# Shaping a minibinder for a Selenomonas HTH domain-containing protein

A loop lysine, flanked by an arginine and a tyrosine, is the landmark of this site on the HTH domain-containing protein from Selenomonas. Leucine-rich helices follow it. All structures and binding effects here are computed, and none is measured.

Target sequence: MAQSERREAILQALYMRRHDTMGNLAHEFSVSRQTILSDINVLSLDHPEIEIRSGRWGGGVYIKNGFRSDRKYLKPDEKELLVSLRKQLDENQKVIMDGLLKRLAI

Starting binder, 73 residues: NRRRLLRRLIRYFSYRIRRLLRRLAAAAADDDDDDDEDEEAEEEEAGLSDDEIRAFIFALRITRNVTLKALAA

Here is the predicted structure of the unmutated complex.
């Protein structure tokens, strides 16, 4: 499995489970704990809802339950990318996307 | 790093859609669930009608679909 594909699968698993351990993820994806830690560190750059916590089991990875306001608004680079994709839409879809961008951008 | 940004957007839109669908399902279920209305205090999405929620989901799906097509290209 490619590195980027593994990272997306880890992210999806964390959203579904809300918590997992480095050991369980390493076993599931057949990689070392060190590889999982590297993946989580990369994911954390773009996903502030990911938190690594110390625990009785030597640590874990969490998705914060009340982390809503930070993900309400698009980041500037996300907005710019969507604007570049807007050109591919028909006129009705452009109007719909413009309304969404107004709601999600600050 | 266009592909990474596209994947991040797809996850974001999927999350927002899932939350809104859960809210519609709770409203449509005839169950009297005490937790549904107690949690709305901070969310700007609080106070949206079901029709407004459906419109928001539709807009999110359109935008996610164009992002998915861009990732596949």
């Amino acid at each position: 499995m490619a590195q980027s594909e593994r990272r997306e699968a880890i992210l999806q698993a964390l959203y579904m489970r809300r918590h997992d351990t480095m050991g369980n993820l390493a076993h599931e994806f057949s990689v070392s704990r060190q590889t999982i830690l590297s993946d989580i560190n990369v994911l954390s750059l773009d996903h502030p809802e990911i938190e690594i916590r110390s625990g009785r089991w030597g640590g874990g990875v969490y998705i914060k339950n009340g982390f809503r306001s930070d993900r309400k608004y698009l980041k500037p680079d996300e907005k710019e990318l969507l604007v570049s994709l807007r050109k591919q839409l028909d006129e009705n879809q452009k109007v719909i996307m413009d309304g969404l961008l107004k709601r999600l951008a600050i | 790093n266009r592909r990474r940004l596209l994947r991040r957007l797809i996850r974001y839109f999927s999350y927002r859609i899932r939350r809104l669908l859960r809210r519609l399902a709770a409203a449509a279920a005839d169950d009297d669930d005490d937790d549904d209305e107690d949690e709305e205090a901070e969310e700007e999405e609080a106070g949206l009608s079901d029709d407004e929620i459906r419109a928001f989901i539709f807009a999110l799906r359109i935008t996610r679909n164009v992002t998915l097509k861009a990732l596949a290209a």

The binder meets the target with helices 1 and 3. Each trial makes substitutions in the incumbent, the best binder so far, and is compared with it.

## Trial 1

A to R at position 55, I to M at 62 and T to V at 67 are predicted to boost binding, and become part of the incumbent. In a shifted pose, M62 keeps the isoleucine's contacts with target Q93 and I96 and adds M97, perhaps through its longer, flexible side chain. Binder F13 gains target L100. Position 67 still only grazes the target and R55 makes no lasting contact, but no substitution is tested alone.

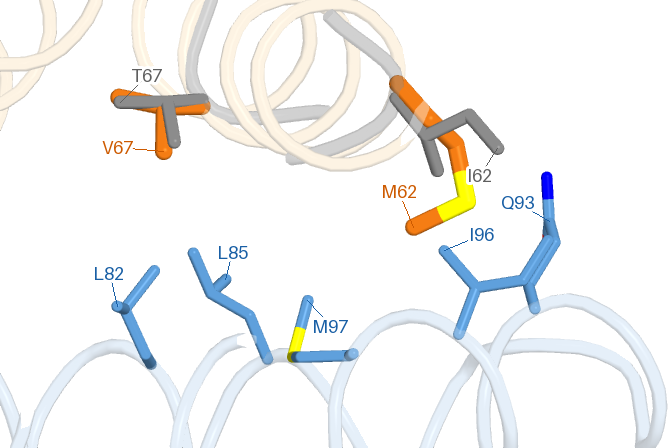
I to M at 62 and T to V at 67 near target L82, L85, I96 and M97, with old side chains gray, new ones orange and target residues blue. Only one of the repeated predictions is pictured each time, with dashes for its possible hydrogen bonds; only those that persist from model to model count as bonds in the text.

## Trial 2

R to K at position 16, E to D at 42 and A to V at 70 are predicted to be harmless but no improvement, so the incumbent stays. Position 16 trades a hydrogen bond to the target's K72 backbone for contact with L104. D42 meets target K72, and V70 rests on L85 as alanine did. Gains and losses may cancel.

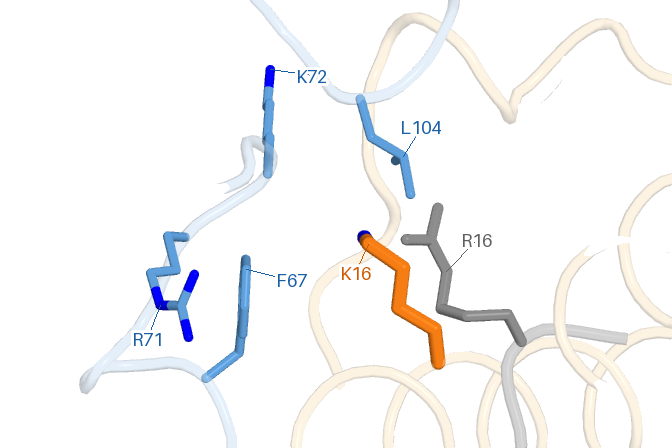
R to K at 16, with target R71, K72 and L104.

## Trial 3

R to K at position 2, R to K at 8 and F to Y at 13 are far inferior by the score. No reliable pose emerges. In the incumbent, R2 is peripheral, R8 forms salt bridges with target D77 and E78, and F13 lies on L82 and L100. Lysine may not reproduce arginine's geometry, and tyrosine may push a hydroxyl among leucines.

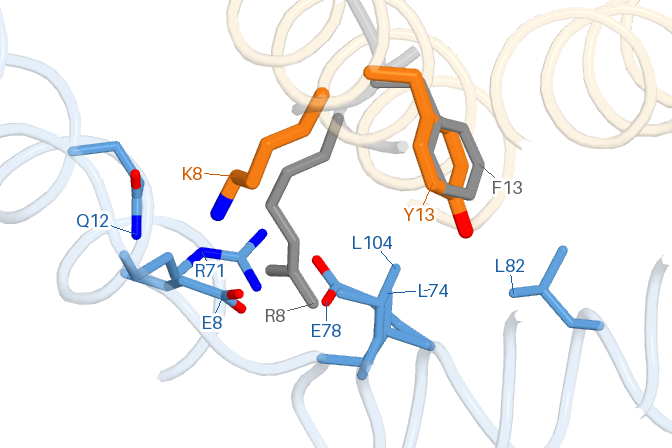
R to K at 8 and F to Y at 13, laid onto the earlier pose near target E78 and L82.

## Trial 4

E to Q at position 42, E to S at 44 and L to W at 60 are predicted to diminish binding. Position 44 loses its salt bridge to target K72, while 42 stays out of contact. W60 reaches target L104 as well as L100, but the pose shifts and binder Y12 and F13, respectively, lose those leucines. New hydrogen bonds to the target backbone apparently do not compensate.

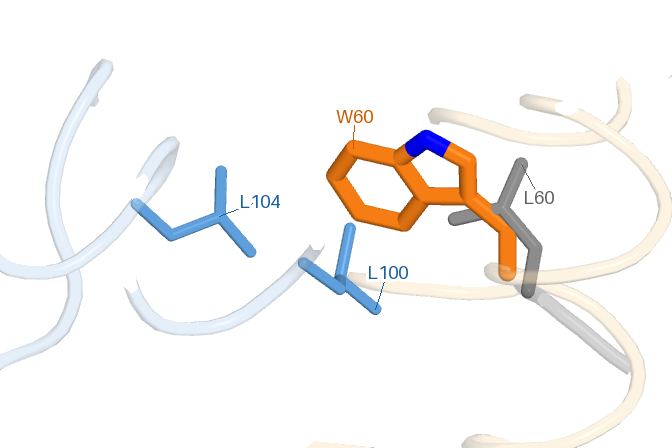
L to W at 60, with target L100 and L104.

## Trial 5

With R to Y at position 2, R to M at 8 and Y to F at 15, predicted binding falls sharply. The binder docks differently. Y2 lies on target D77 and L81, M8 leaves the acidic pair for target M16, and F15 moves away from D70. Losing R8's salt bridges may have loosened the original arrangement.

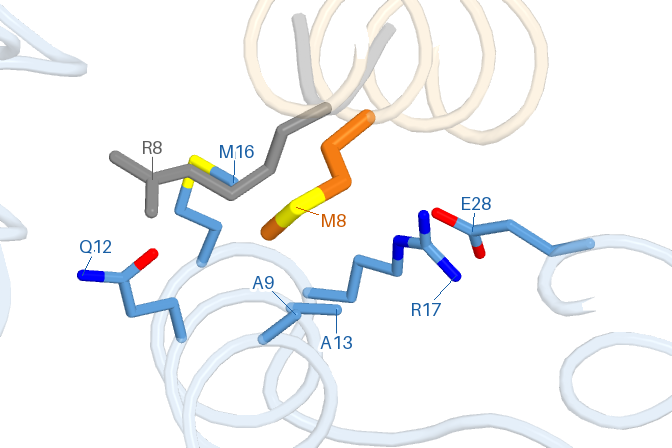
R to M at 8 in the new pose, with target Q12, M16 and R17.

## Trial 6

S to E at position 14, D to E at 34 and A to L at 41 are predicted to be helpful, giving a new incumbent. On helix 2, L41 reaches target K72, which alanine did not. Lysine's hydrocarbon stem plausibly suits a leucine neighbor. Neither new glutamate makes a lasting contact. Elsewhere, binder E44 gains a salt bridge to target R103 and T63 gains L82, while F13 loses L100.

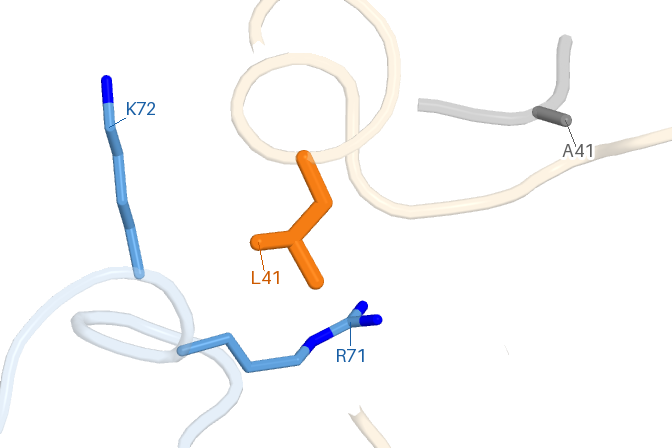
A to L at 41, with target R71 and K72.

## Trial 7

A to D at position 29, D to N at 38 and F to H at 58 are superior by the score and are carried forward. D38 only brushed target R68 and R71, whereas N38 hydrogen-bonds to the D70 backbone. Unlike aspartate, asparagine can donate such a bond, which may explain the gain. D29 makes no lasting contact, H58 loosens from target I96, and binder R11 loses its polar links to target Y15 and E49.

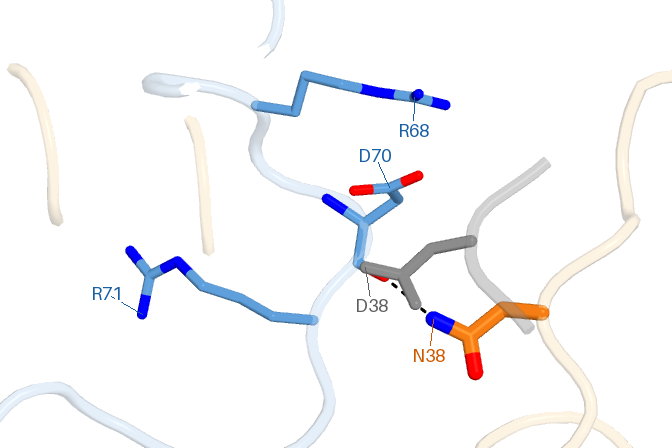
D to N at 38, with target R68, D70 and R71.

## Trial 8

L to Y at position 5, M to E at 62 and V to I at 67 are predicted to be very harmful. The model finds no convincing pose. L5 sat against target D77, E78 and L81, where a ring may fit poorly. Glutamate at 62 would bring a charge to nonpolar target I96 and M97.

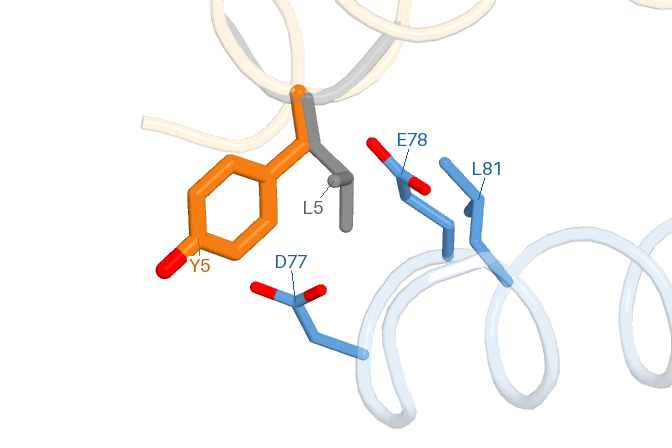
L to Y at 5, laid onto the earlier pose near target D77, E78 and L81.

## Trial 9

L to Y at position 9, F to Y at 13 and L to W at 41 greatly diminish predicted binding. No dependable pose remains. Binder L9 and F13 both lay against target L82, and L41 against K72. All the replacements are larger, so crowding is plausible. Tyrosine at 13 has now accompanied two large losses, though never alone.

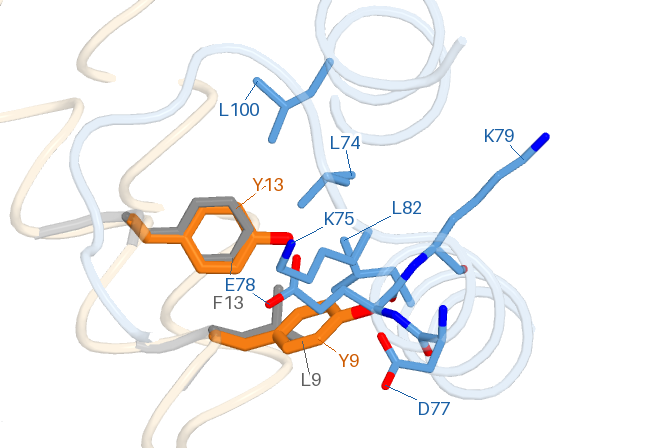
L to Y at 9 and F to Y at 13, laid onto the earlier pose near target E78, L82 and L100.

## Trial 10

R to E at position 7, R to Q at 11 and L to K at 48 score as far inferior. Position 7 loses its salt bridge to target E8 and its contact with H47, and like charges may now repel. Q11 leaves target Y15, and K48 loses a faint contact with R103. The damage spreads, with binder R4 losing target D46 and N38 its hydrogen bond.

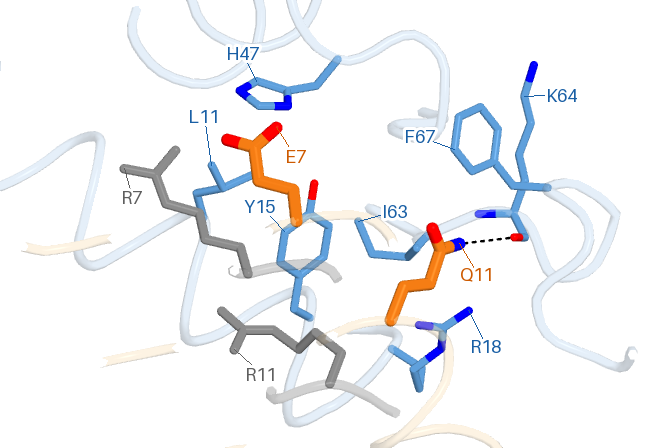
R to E at 7 and R to Q at 11, with target L11, Y15 and H47.

## Trial 11

R to M at position 4, L to I at 9 and N to D at 38 are predicted to be harmful. M4 gives up target D46 and P48, and D38 loses the bond to the D70 backbone, supporting the reading of trial 7. I9 keeps leucine's partners, though binder T63 loses target L82.

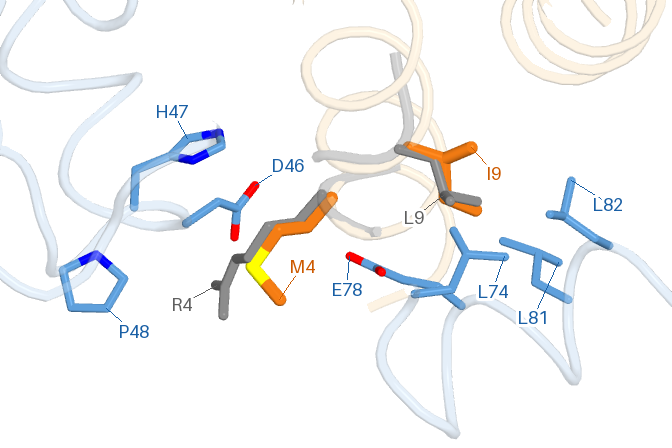
R to M at 4 and L to I at 9, with target D46, P48, L81 and L82.

## Trial 12

R to M at position 4, L to F at 5 and R to Q at 8 are predicted to diminish binding severely. The binder has no trustworthy placement. The substitutions remove positive charges beside target D46, D77 and E78 and again put a ring at 5, so both charge and shape may matter.

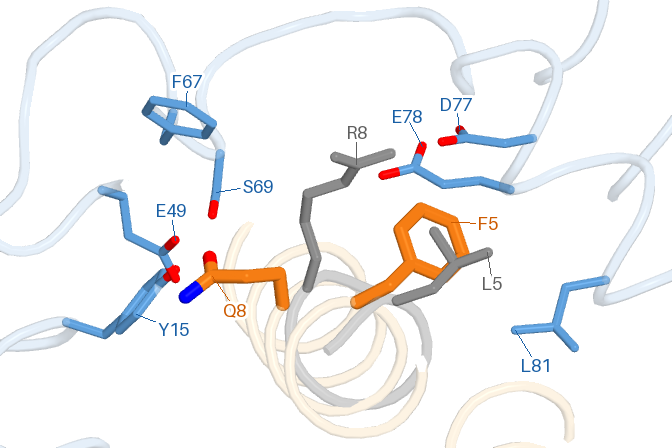
L to F at 5 and R to Q at 8, laid onto the earlier pose near target D77, E78 and L81.

## Trial 13

Y to H at position 15, L to R at 41 and L to S at 60 yield a far inferior score. H15 exchanges target D70 for target Y15. R41 leaves target K72, perhaps repelled, and small, polar S60 hardly reaches L100. Binder N38's hydrogen bond and E44's bridge to target R103 also go, despite a new bridge from binder R19 to D70.

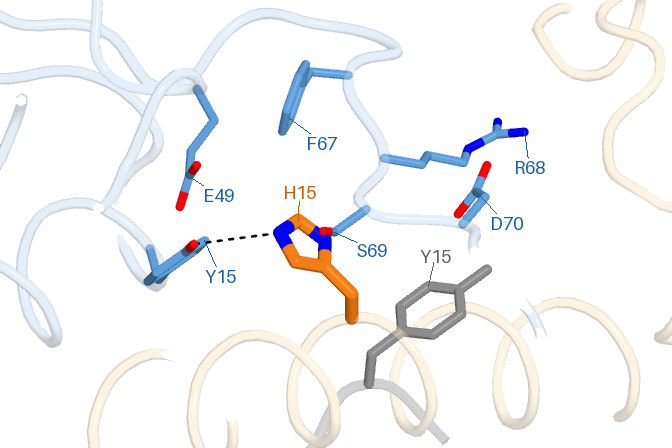
Y to H at 15, with target Y15, S69 and D70.

## Trial 14

R to Q at position 3, L to M at 5 and M to Q at 62 are predicted to be strongly harmful. Position 3 stays out of contact and M5 keeps leucine's partners. Q62 retains target I96 but loses Q93 and M97, suggesting that this spot prefers a nonpolar side chain. Binder T63 loses target L82, and R8 nears the like-charged K75. These changes only partly explain so large a drop.

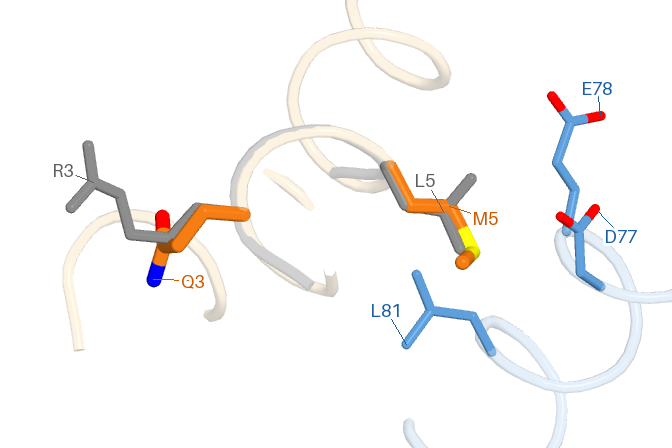
R to Q at 3 and L to M at 5, with target D77, E78 and L81.

## Trial 15

L to V at position 41, V to Y at 67 and L to V at 71 leave the design far inferior by the score. No credible pose is found. Valine may be too short to reach target K72, and tyrosine too bulky beside L82 and L85. L71 had no lasting target contact, so any role it has is unexplained.

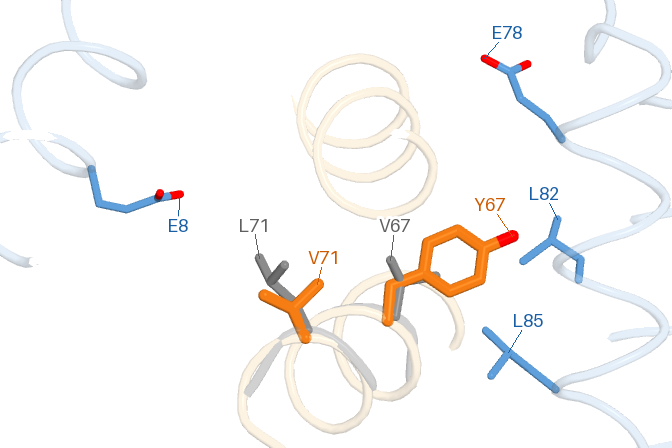
V to Y at 67 and L to V at 71, laid onto the earlier pose near target L82 and L85.

## Trial 16

R to A at position 8, L to V at 9 and T to V at 63 diminish predicted binding. A8 cannot form the salt bridges, and shorter V9 loses target L81 and L82. V63 swaps target L82 for M97, and binder F13 also leaves L82, suggesting looser hydrophobic packing.

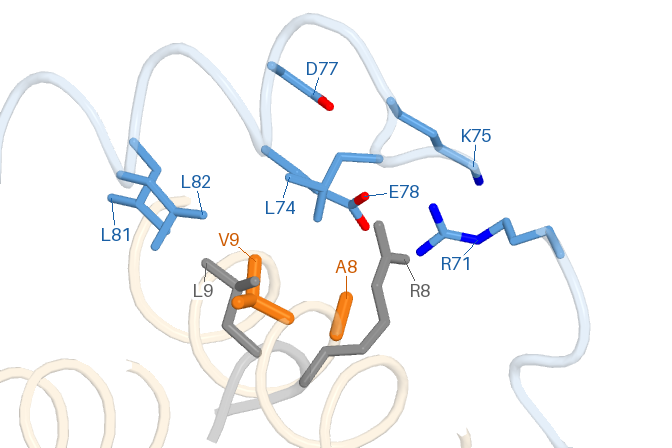
R to A at 8 and L to V at 9, with target D77, E78, L81 and L82.

## What this target wants from a binder

The best design is that of trial 7, which includes the substitutions of trials 1 and 6. It is far superior to the start by the score, with a confidently predicted interface.

Final binder: NRRRLLRRLIRYFEYRIRRLLRRLAAAADDDDDEDDENEELEEEEAGLSDDEIRRFIHALRMTRNVVLKALAA

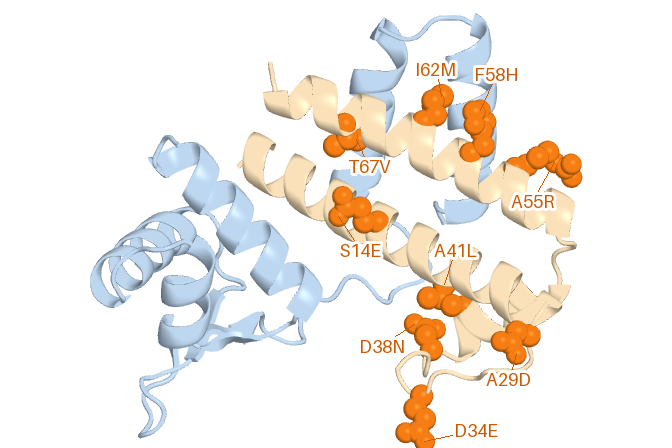
The final complex, with the target pale blue, the binder pale orange and side chains that differ from the start as orange spheres.

Since substitutions came in groups, preferences at single positions are inferences. The predictions favor a nonpolar core, with binder L5, L9 and F13 on target L81 and L82, F56 and L60 on L100, and M62 on I96 and M97.

Around that core, they favor arginines at binder positions 4, 7 and 8, facing target D46, E8 and the D77/E78 pair. Along the target's loop, they favor binder Y12 and R16 bonding to the K72 backbone, L41 against its side chain and N38 bonding to the D70 backbone, with E44 pairing with target R103.

They argue against replacing binder R8, placing rings at 5, 9 or 67, adding a hydroxyl at 13, making 62 polar, or exchanging the leucines at 41 and 60 for much larger, smaller or polar residues.